# Reading the interface of an 89-residue minibinder

The target, an archaeal pyridoxamine 5'-phosphate oxidase N-terminal domain-containing protein: MVKLPEEAQEMLNNEFCNKEKPLIWIATVNDGNPHLAPVCFVKVIDSDKLLIAVNFASKTMKNIQKGSKVAIGSAKYYDGYMIKGTGKIIKEGSHFEEVKNMVKERFGEKIKPQAALLVEIEEIYSLKPKPGSKRIA

The starting binder: GAKAERLMFEFIDILKDLKKAVLSGNEKGAVKAAKKLDKLLKKHPKVKAEFLLQFGDALDYLKDQYKSRFVPGDNEDDEGYKTLRDILQ

Predicted starting complex, target first:
Amino acid sequence: MVKLPEEAQEMLNNEFCNKEKPLIWIATVNDGNPHLAPVCFVKVIDSDKLLIAVNFASKTMKNIQKGSKVAIGSAKYYDGYMIKGTGKIIKEGSHFEEVKNMVKERFGEKIKPQAALLVEIEEIYSLKPKPGSKRIA
Amino acid sequence: GAKAERLMFEFIDILKDLKKAVLSGNEKGAVKAAKKLDKLLKKHPKVKAEFLLQFGDALDYLKDQYKSRFVPGDNEDDEGYKTLRDILQ
Repeated sequence: MVKLPEEAQEMLNNEFCNKEKPLIWIATVNDGNPHLAPVCFVKVIDSDKLLIAVNFASKTMKNIQKGSKVAIGSAKYYDGYMIKGTGKIIKEGSHFEEVKNMVKERFGEKIKPQAALLVEIEEIYSLKPKPGSKRIA
Repeated sequence: GAKAERLMFEFIDILKDLKKAVLSGNEKGAVKAAKKLDKLLKKHPKVKAEFLLQFGDALDYLKDQYKSRFVPGDNEDDEGYKTLRDILQ
């Protein structure tokens, strides 16, 4: 339903974990306790999804497995985007093969992802200083 | 560079050892891996920072699993648990 504008797609994409790009952060909740962590290997799919490599079990992934929704953002001062959505953990199929290829580019055979996290984007927010609503979809 | 990349791969190998030990119930192995990781990360603070950006969430999870499996009550002085907390600080 919602679609990322092109600039947001560029800011939320770090398919090969390029250290020159701003960090992408993911927020989850466990029993009211917020958890915030950086993520890498993030690919925008069809303007409305994020595909993320899951290399190791993590607090973020455990929270998602227990039903947490996610917020994901990337920003610098006066510029950025945040999305809210629902994640699904995928252990086979084309999306899983895709994250394996993404990680192989950075780490070769040293790391093999356990899964892919596919996030359906439900809400999009701009962090730019503009008049009006910060929610853009 | 090549040296930083080799260090990163070494740290990833130790993380794998820690994961295997914690999840298989091998407390002595987990303590050994945690201490080795702590010692080596301290020698290389720039690579430690990158390692924790990419793998800190996983290490934090393994810290919680270590506590759940090996630390009765709230013993904050457990050798392995303390080491893992110190790495993440």

The site combines hydrophobic target residues, including F56, F107 and I111, with the positively charged K19, K59, K62, R106 and K110 and a polar patch around H35, S58 and T60. The binder meets it with helices 1 and 3. All structures here are predicted, and the binding outcomes are computed from them rather than measured.

Each mutant is made from, and compared with, the parent, meaning the best design so far.

## Mutant 1

Q: With L to I at position 53, would the binder hold the target more firmly?

A: Yes, the predicted hold is firmer. On helix 3, the binder's L53 only grazes target L23 and P38, whereas I53 packs against both. Isoleucine branches closer to the backbone, which may suit this nonpolar surface. This mutant becomes the parent.

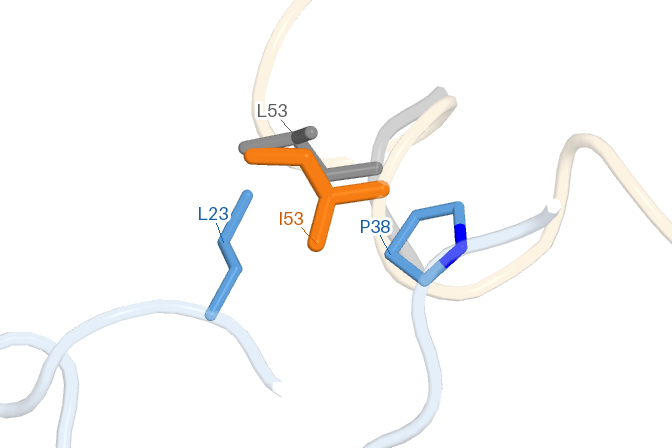
L to I at position 53, with the old side chain gray, the new one orange, and target L23 and P38 blue. These views use one predicted model apiece and draw its polar contacts as dashes; the description keeps to bonds found in a majority of the models.

## Mutant 2

Q: Do F to Q at position 9, K to L at position 16 and E to W at position 50 improve binding?

A: No, predicted binding is far worse. On binder helix 1, Q9 keeps target K110 but loses F107, while L16 keeps target F56 but loses the hydrogen bond to the K110 backbone. On helix 3, W50 rests against target K19 and R106 without glutamate's salt bridges to them. Binder Q54 gains packing on target C40. The lost polar bonds may be costly, but no edit is tested alone.

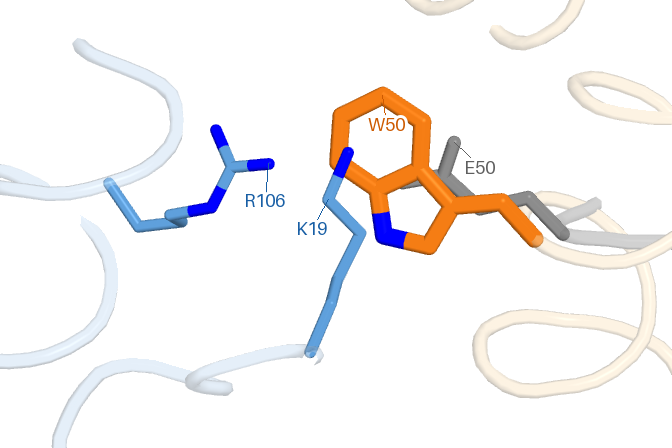
E to W at position 50, beside target K19 and R106.

## Mutant 3

Q: Would skipping the pair D to T at position 57 and A to V at position 58 mean missing a better binder?

A: No, predicted binding declines sharply. In the parent's helix 3, D57 hydrogen-bonds to target H35 and T60 and to the backbone of K59 and T60, while A58 lies against target F56. The mutant cannot be placed reliably, so disruption of these contacts is only an inference.

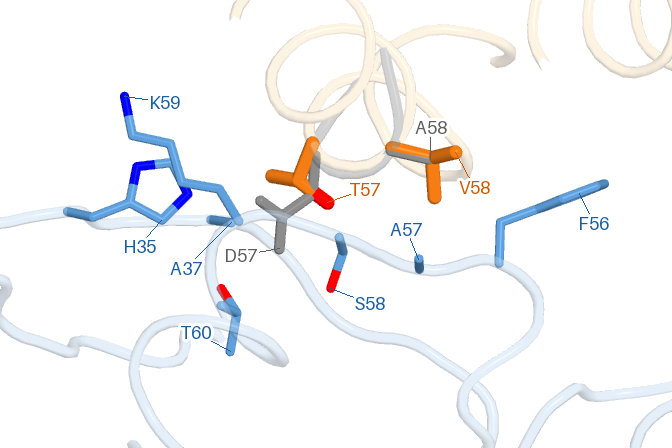
D to T at position 57 and A to V at position 58, laid onto the parent's pose near target H35, F56 and T60.

## Mutant 4

Q: Would you expect D to L at position 57 and A to V at position 58 to loosen the binder's hold?

A: Yes, the predicted hold loosens greatly, and no dependable bound arrangement emerges. Leucine's side chain cannot accept aspartate's hydrogen bonds, and valine may crowd target F56. Either could be responsible.

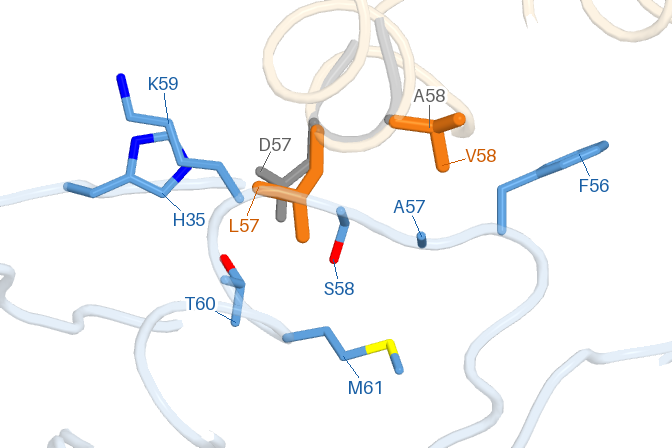
D to L at position 57 and A to V at position 58, overlaid on the parent's pose near target H35, F56 and T60.

## Mutant 5

Q: Is F to G at position 11 with Q to Y at position 54 an upgrade or a downgrade?

A: A predicted upgrade. On binder helix 3, Q54 only brushes target C17, C40, F41 and F107. Y54 packs against these and target R106, to which it also hydrogen-bonds. Position 11, on helix 1, has no lasting target contact either way. Filling a largely hydrophobic patch is the likelier explanation, though the edits are not separated. Both carry forward.

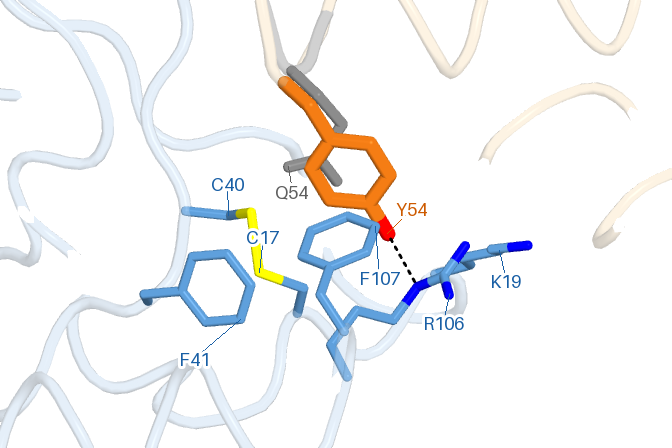
Q to Y at position 54, among target C17, C40, F41, R106 and F107.

## Mutant 6

Q: Had the parent carried G to S at position 1, would it hold on more firmly?

A: No, the modelled hold is about as firm as before. Neither residue engages the target steadily from this terminal loop. Binder K63 no longer sits near the like charge of target K59, with no evident benefit. The parent keeps G1.

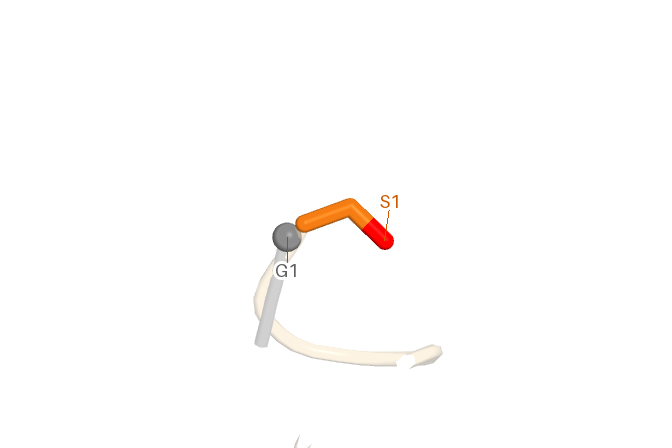
G to S at position 1, with no target residue close enough to draw.

## Mutant 7

Q: Do L to V at position 7, F to H at position 9 and Q to E at position 65 make the binder bind better?

A: Yes, predicted binding goes up. On binder helix 3, Q65 has no steady partner, but E65 forms a salt bridge with target K62. On helix 1, position 7 stays out of contact, and H9 keeps target K110 while losing F107. Binder D60 stops packing on target K59. The new charge pair plausibly helps, although its effect is not isolated. All three edits enter the parent.

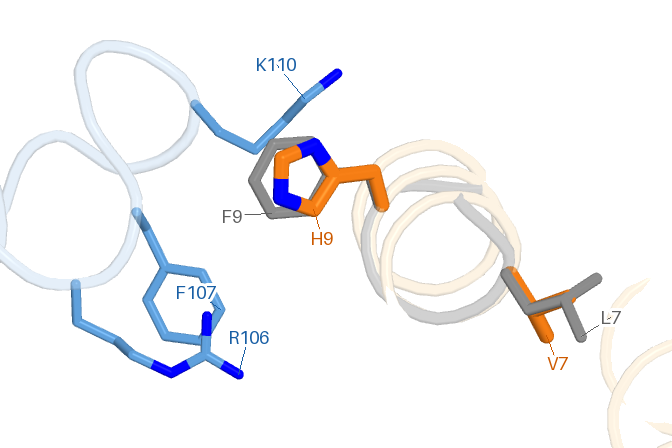
F to H at position 9 and L to V at position 7, with target R106, F107 and K110.

## Mutant 8

Q: Would dropping Y to L at position 54 from the panel mean missing a better binder?

A: No, it is predicted to bind about the same. Binder L54 keeps target C40 and F107 but gives up C17, F41 and the hydrogen bond to R106. Binder I53 picks up packing on target P38. Hydrophobic contact with target C40 and F107 may therefore matter more than tyrosine's hydroxyl. The parent keeps Y54.

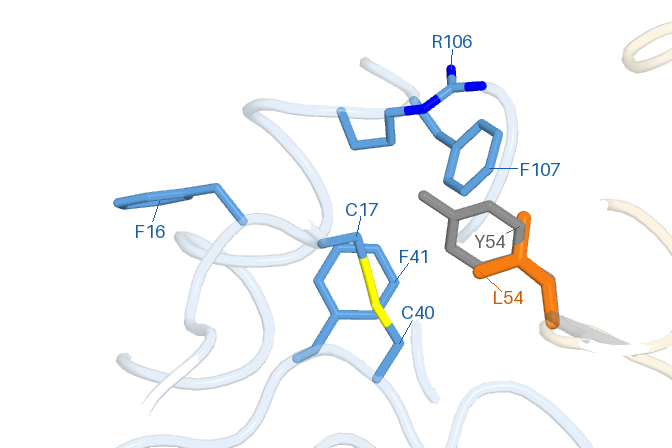
Y to L at position 54, among target C17, C40, F41, R106 and F107.

## Mutant 9

Q: Would you expect F to D at position 55, D to V at position 57 and D to N at position 64 to loosen the hold?

A: Yes, the computed hold is far looser, with no trustworthy placement on the target. In the parent's helix 3, F55 nestles against target F56, F107 and I111, and D64 pairs with target K59. The edits put a charge at a hydrophobic contact and remove acids from polar ones, so each could contribute.

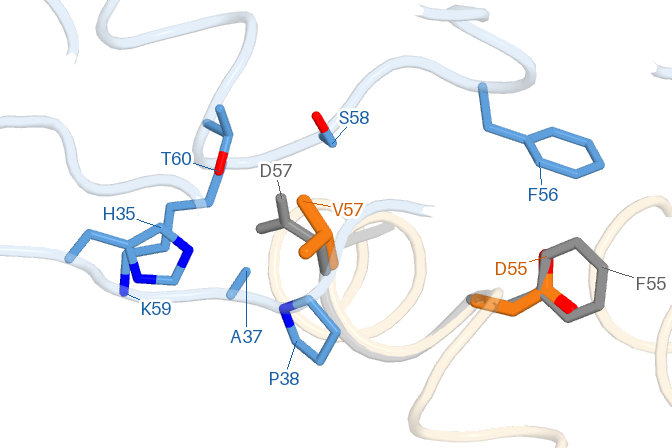
D to V at position 57 and F to D at position 55, laid onto the parent's pose near target H35, F56 and T60.

## Mutant 10

Q: Is combining D to Q at position 13, F to L at position 55 and D to Q at position 57 an upgrade or a downgrade?

A: A large predicted downgrade. The mutant's pose is uncertain, leaving only the parent's contacts as clues. On helix 1, Q13 lacks the charge for a salt bridge to target K110. Binder L55 offers less hydrophobic surface, and Q57 is neutral and perhaps too long for the niche by target H35 and T60.

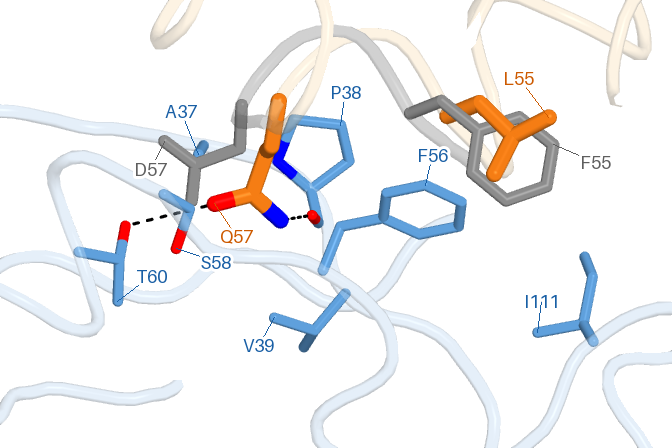
D to Q at position 57 and F to L at position 55, with target F56, S58, T60 and I111.

## Mutant 11

Q: Given D to L at position 64, would the binder grip the target more firmly?

A: No, the predicted grip is far weaker. Binder L64 touches target K59 but cannot form aspartate's salt bridge. That lysine also loses its salt bridge with binder D60 and its backbone-to-backbone hydrogen bond with binder D57. Separation from the like charge of binder K63 does not compensate. This lone edit suggests that D64 steadies the whole network around target K59.

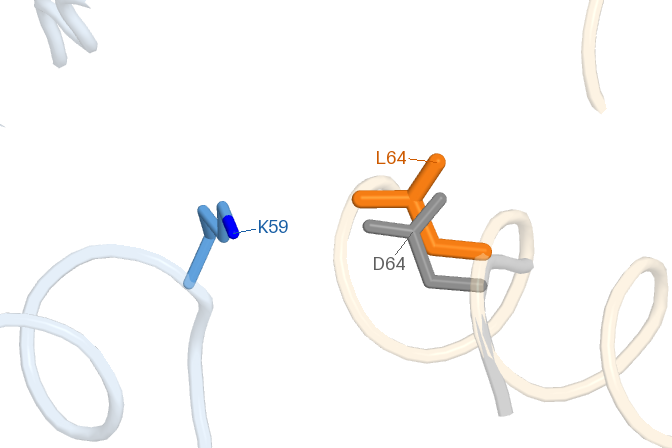
D to L at position 64, beside target K59.

## Mutant 12

Q: Do H to F at position 9, K to Y at position 16 and Y to L at position 54 improve binding?

A: No, predicted binding stays about the same. Binder F9 regains target F107. Binder Y16 still packs on target F56, and its hydrogen bond goes to the backbone of K112 instead of K110. Binder L54 retains only target C40 and F107, while binder I53 and D60 add packing on target P38 and K59, respectively. Gains and losses may cancel, or all be small. The parent is unchanged.

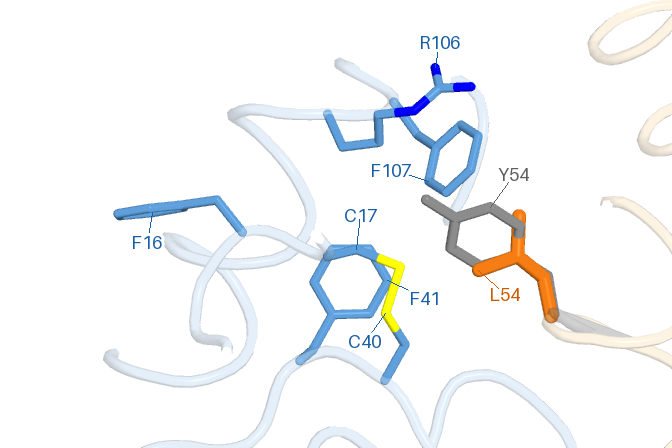
Y to L at position 54, near target C40, F41, R106 and F107.

## Mutant 13

Q: Would leaving out the pair E to D at position 5 and D to T at position 57 mean overlooking a better binder?

A: No, expected binding falls steeply. On helix 1, D5 preserves the salt bridge that E5 makes with target R106. Binder T57 still hydrogen-bonds to target H35 and packs on A37 and S58, but the bonds to K59 and T60 disappear. That makes position 57 the likelier cause, though both edits come together.

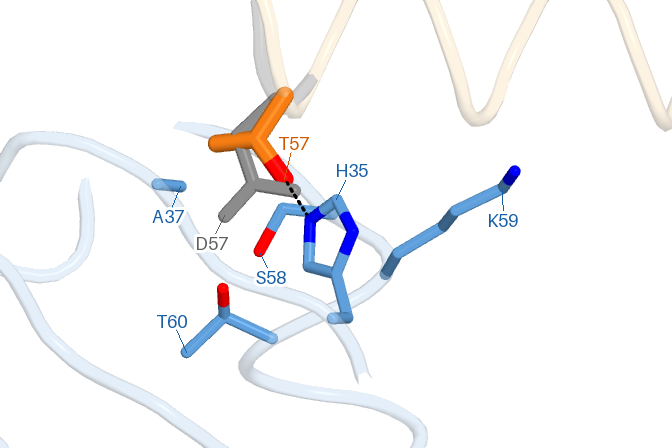
D to T at position 57, with target H35, A37, S58, K59 and T60.

## Mutant 14

Q: Would you expect I to M at position 53 and D to N at position 57 to loosen the hold?

A: Yes, the modelled hold loosens greatly. Binder M53 keeps target L23 and adds C40, and binder K63 is no longer near target K59. Binder N57 keeps hydrogen bonds to target H35 and T60 but loses those to the backbone of K59 and T60. Since asparagine nearly matches aspartate in shape, those backbone NH groups may prefer a charged acceptor. A cost from methionine remains possible.

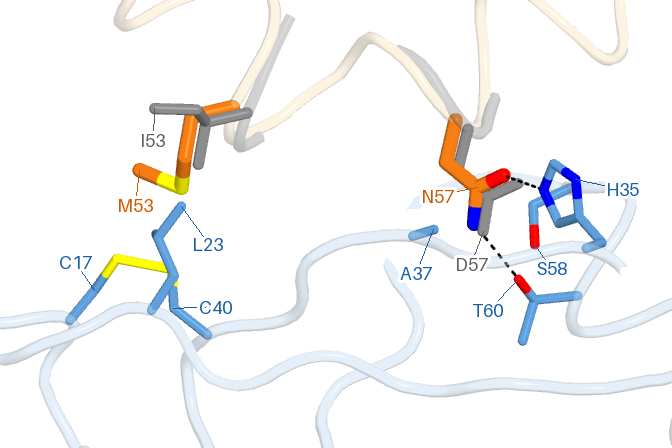
D to N at position 57 and I to M at position 53, with target L23, H35, C40 and T60.

## Mutant 15

Q: Is D to Q at position 57 with A to R at position 58 an upgrade or a downgrade?

A: A severe predicted downgrade, with no convincing bound structure to explain it. Glutamine removes the carboxylate facing the target backbone, and arginine may be too bulky where alanine meets target F56.

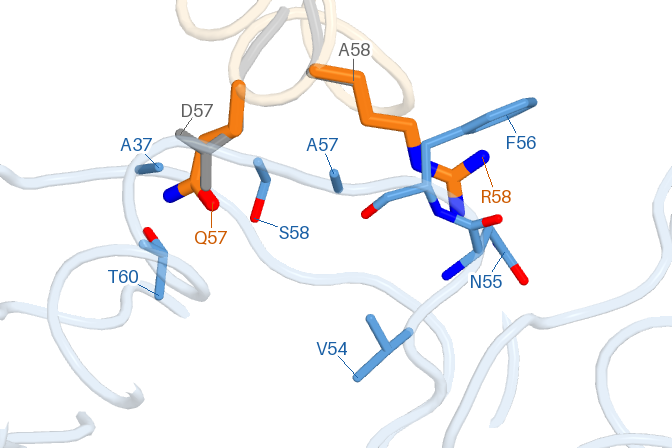
D to Q at position 57 and A to R at position 58, overlaid on the parent's pose near target F56, S58 and T60.

## Mutant 16

Q: With H to F at position 9, H to N at position 44 and Y to P at position 54, would the binder hold on more firmly?

A: No, the predicted hold is less firm. Binder P54 keeps none of tyrosine's contacts, and loop position 44 has no steady ones before or after. Binder F9 and D60 gain packing on target F107 and K59, respectively. However, binder E50 loses its salt bridge to target R106, and binder D57 its backbone-to-backbone bond to target K59. Proline may both vacate the hydrophobic patch and distort helix 3, though it is not tested alone.

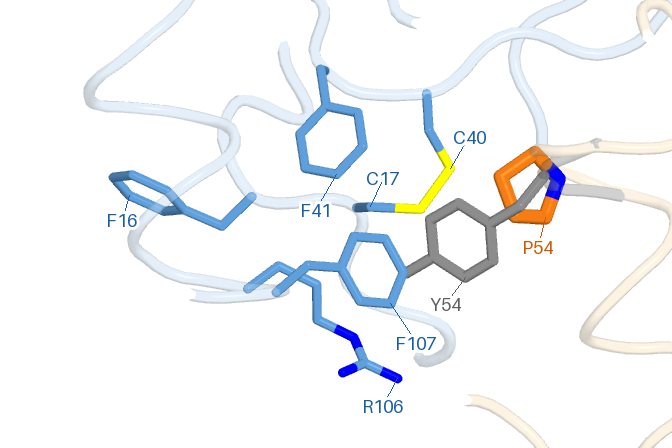
Y to P at position 54, with target C17, C40, F41, R106 and F107.

## Mutant 17

Q: Do I to Y at position 53 and F to V at position 55 make the binder bind better?

A: No, computed binding is much worse. Binder Y53 adds target C17, P38 and C40 to its L23 contact, but binder V55 keeps only target F56, losing F107 and I111. Binder Y54 slips off target C40 and F41. Target K59 gains packing from binder D60 but loses its backbone-to-backbone bond with binder D57. Valine may leave a cavity, or the new tyrosine may displace the helix.

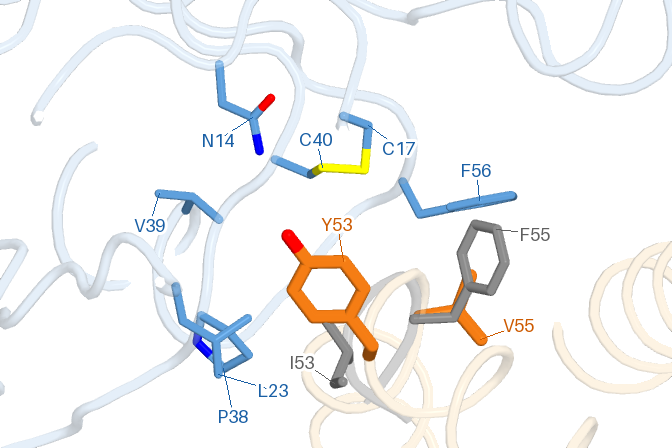
I to Y at position 53 and F to V at position 55, with target C17, L23, P38, C40 and F56.

## The best design and what the target wants

The best design overall is mutant 7: GAKAERVMHEGIDILKDLKKAVLSGNEKGAVKAAKKLDKLLKKHPKVKAEFLIYFGDALDYLKDEYKSRFVPGDNEDDEGYKTLRDILQ

It differs from the start by carrying V7, H9, G11, I53, Y54 and E65, and is predicted to bind far better.

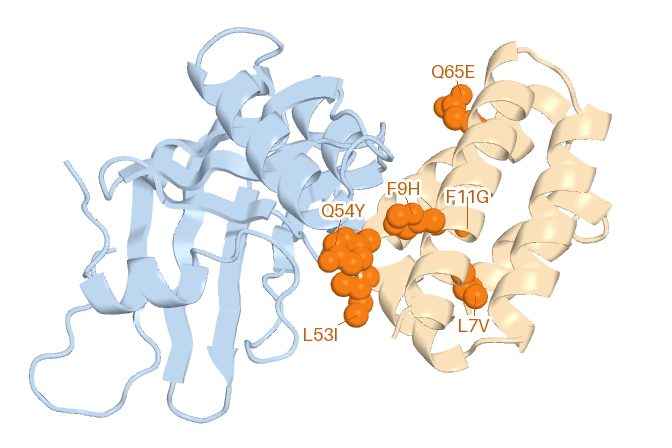
The final complex, with the target pale blue, the binder pale orange, and side chains that differ from the start as orange spheres.

The predictions favor acids on binder helix 3 facing the target from K59 to K62. Binder D64 has the clearest support, from a single edit. Every mutant replacing binder D57 also fares far worse, even with asparagine, although each carries another edit. Binder D60 and E65 extend this charged face, while E5, D13 and E50 pair with the target's other basic residues, K19, R106 and K110.

They also favor well-fitted hydrophobic side chains: isoleucine at binder position 53 against target L23, tyrosine or leucine at 54 against target C40 and F107, and probably phenylalanine at 55 against target F56, F107 and I111. Alanine is the cautious choice at 58, where replacements appear only alongside edits at 57. Positions 9 and 16 seem to allow some variety.

On these predictions, avoid removing the acids at binder positions 57 and 64, shrinking or charging the side chain at 55, and placing proline at 54.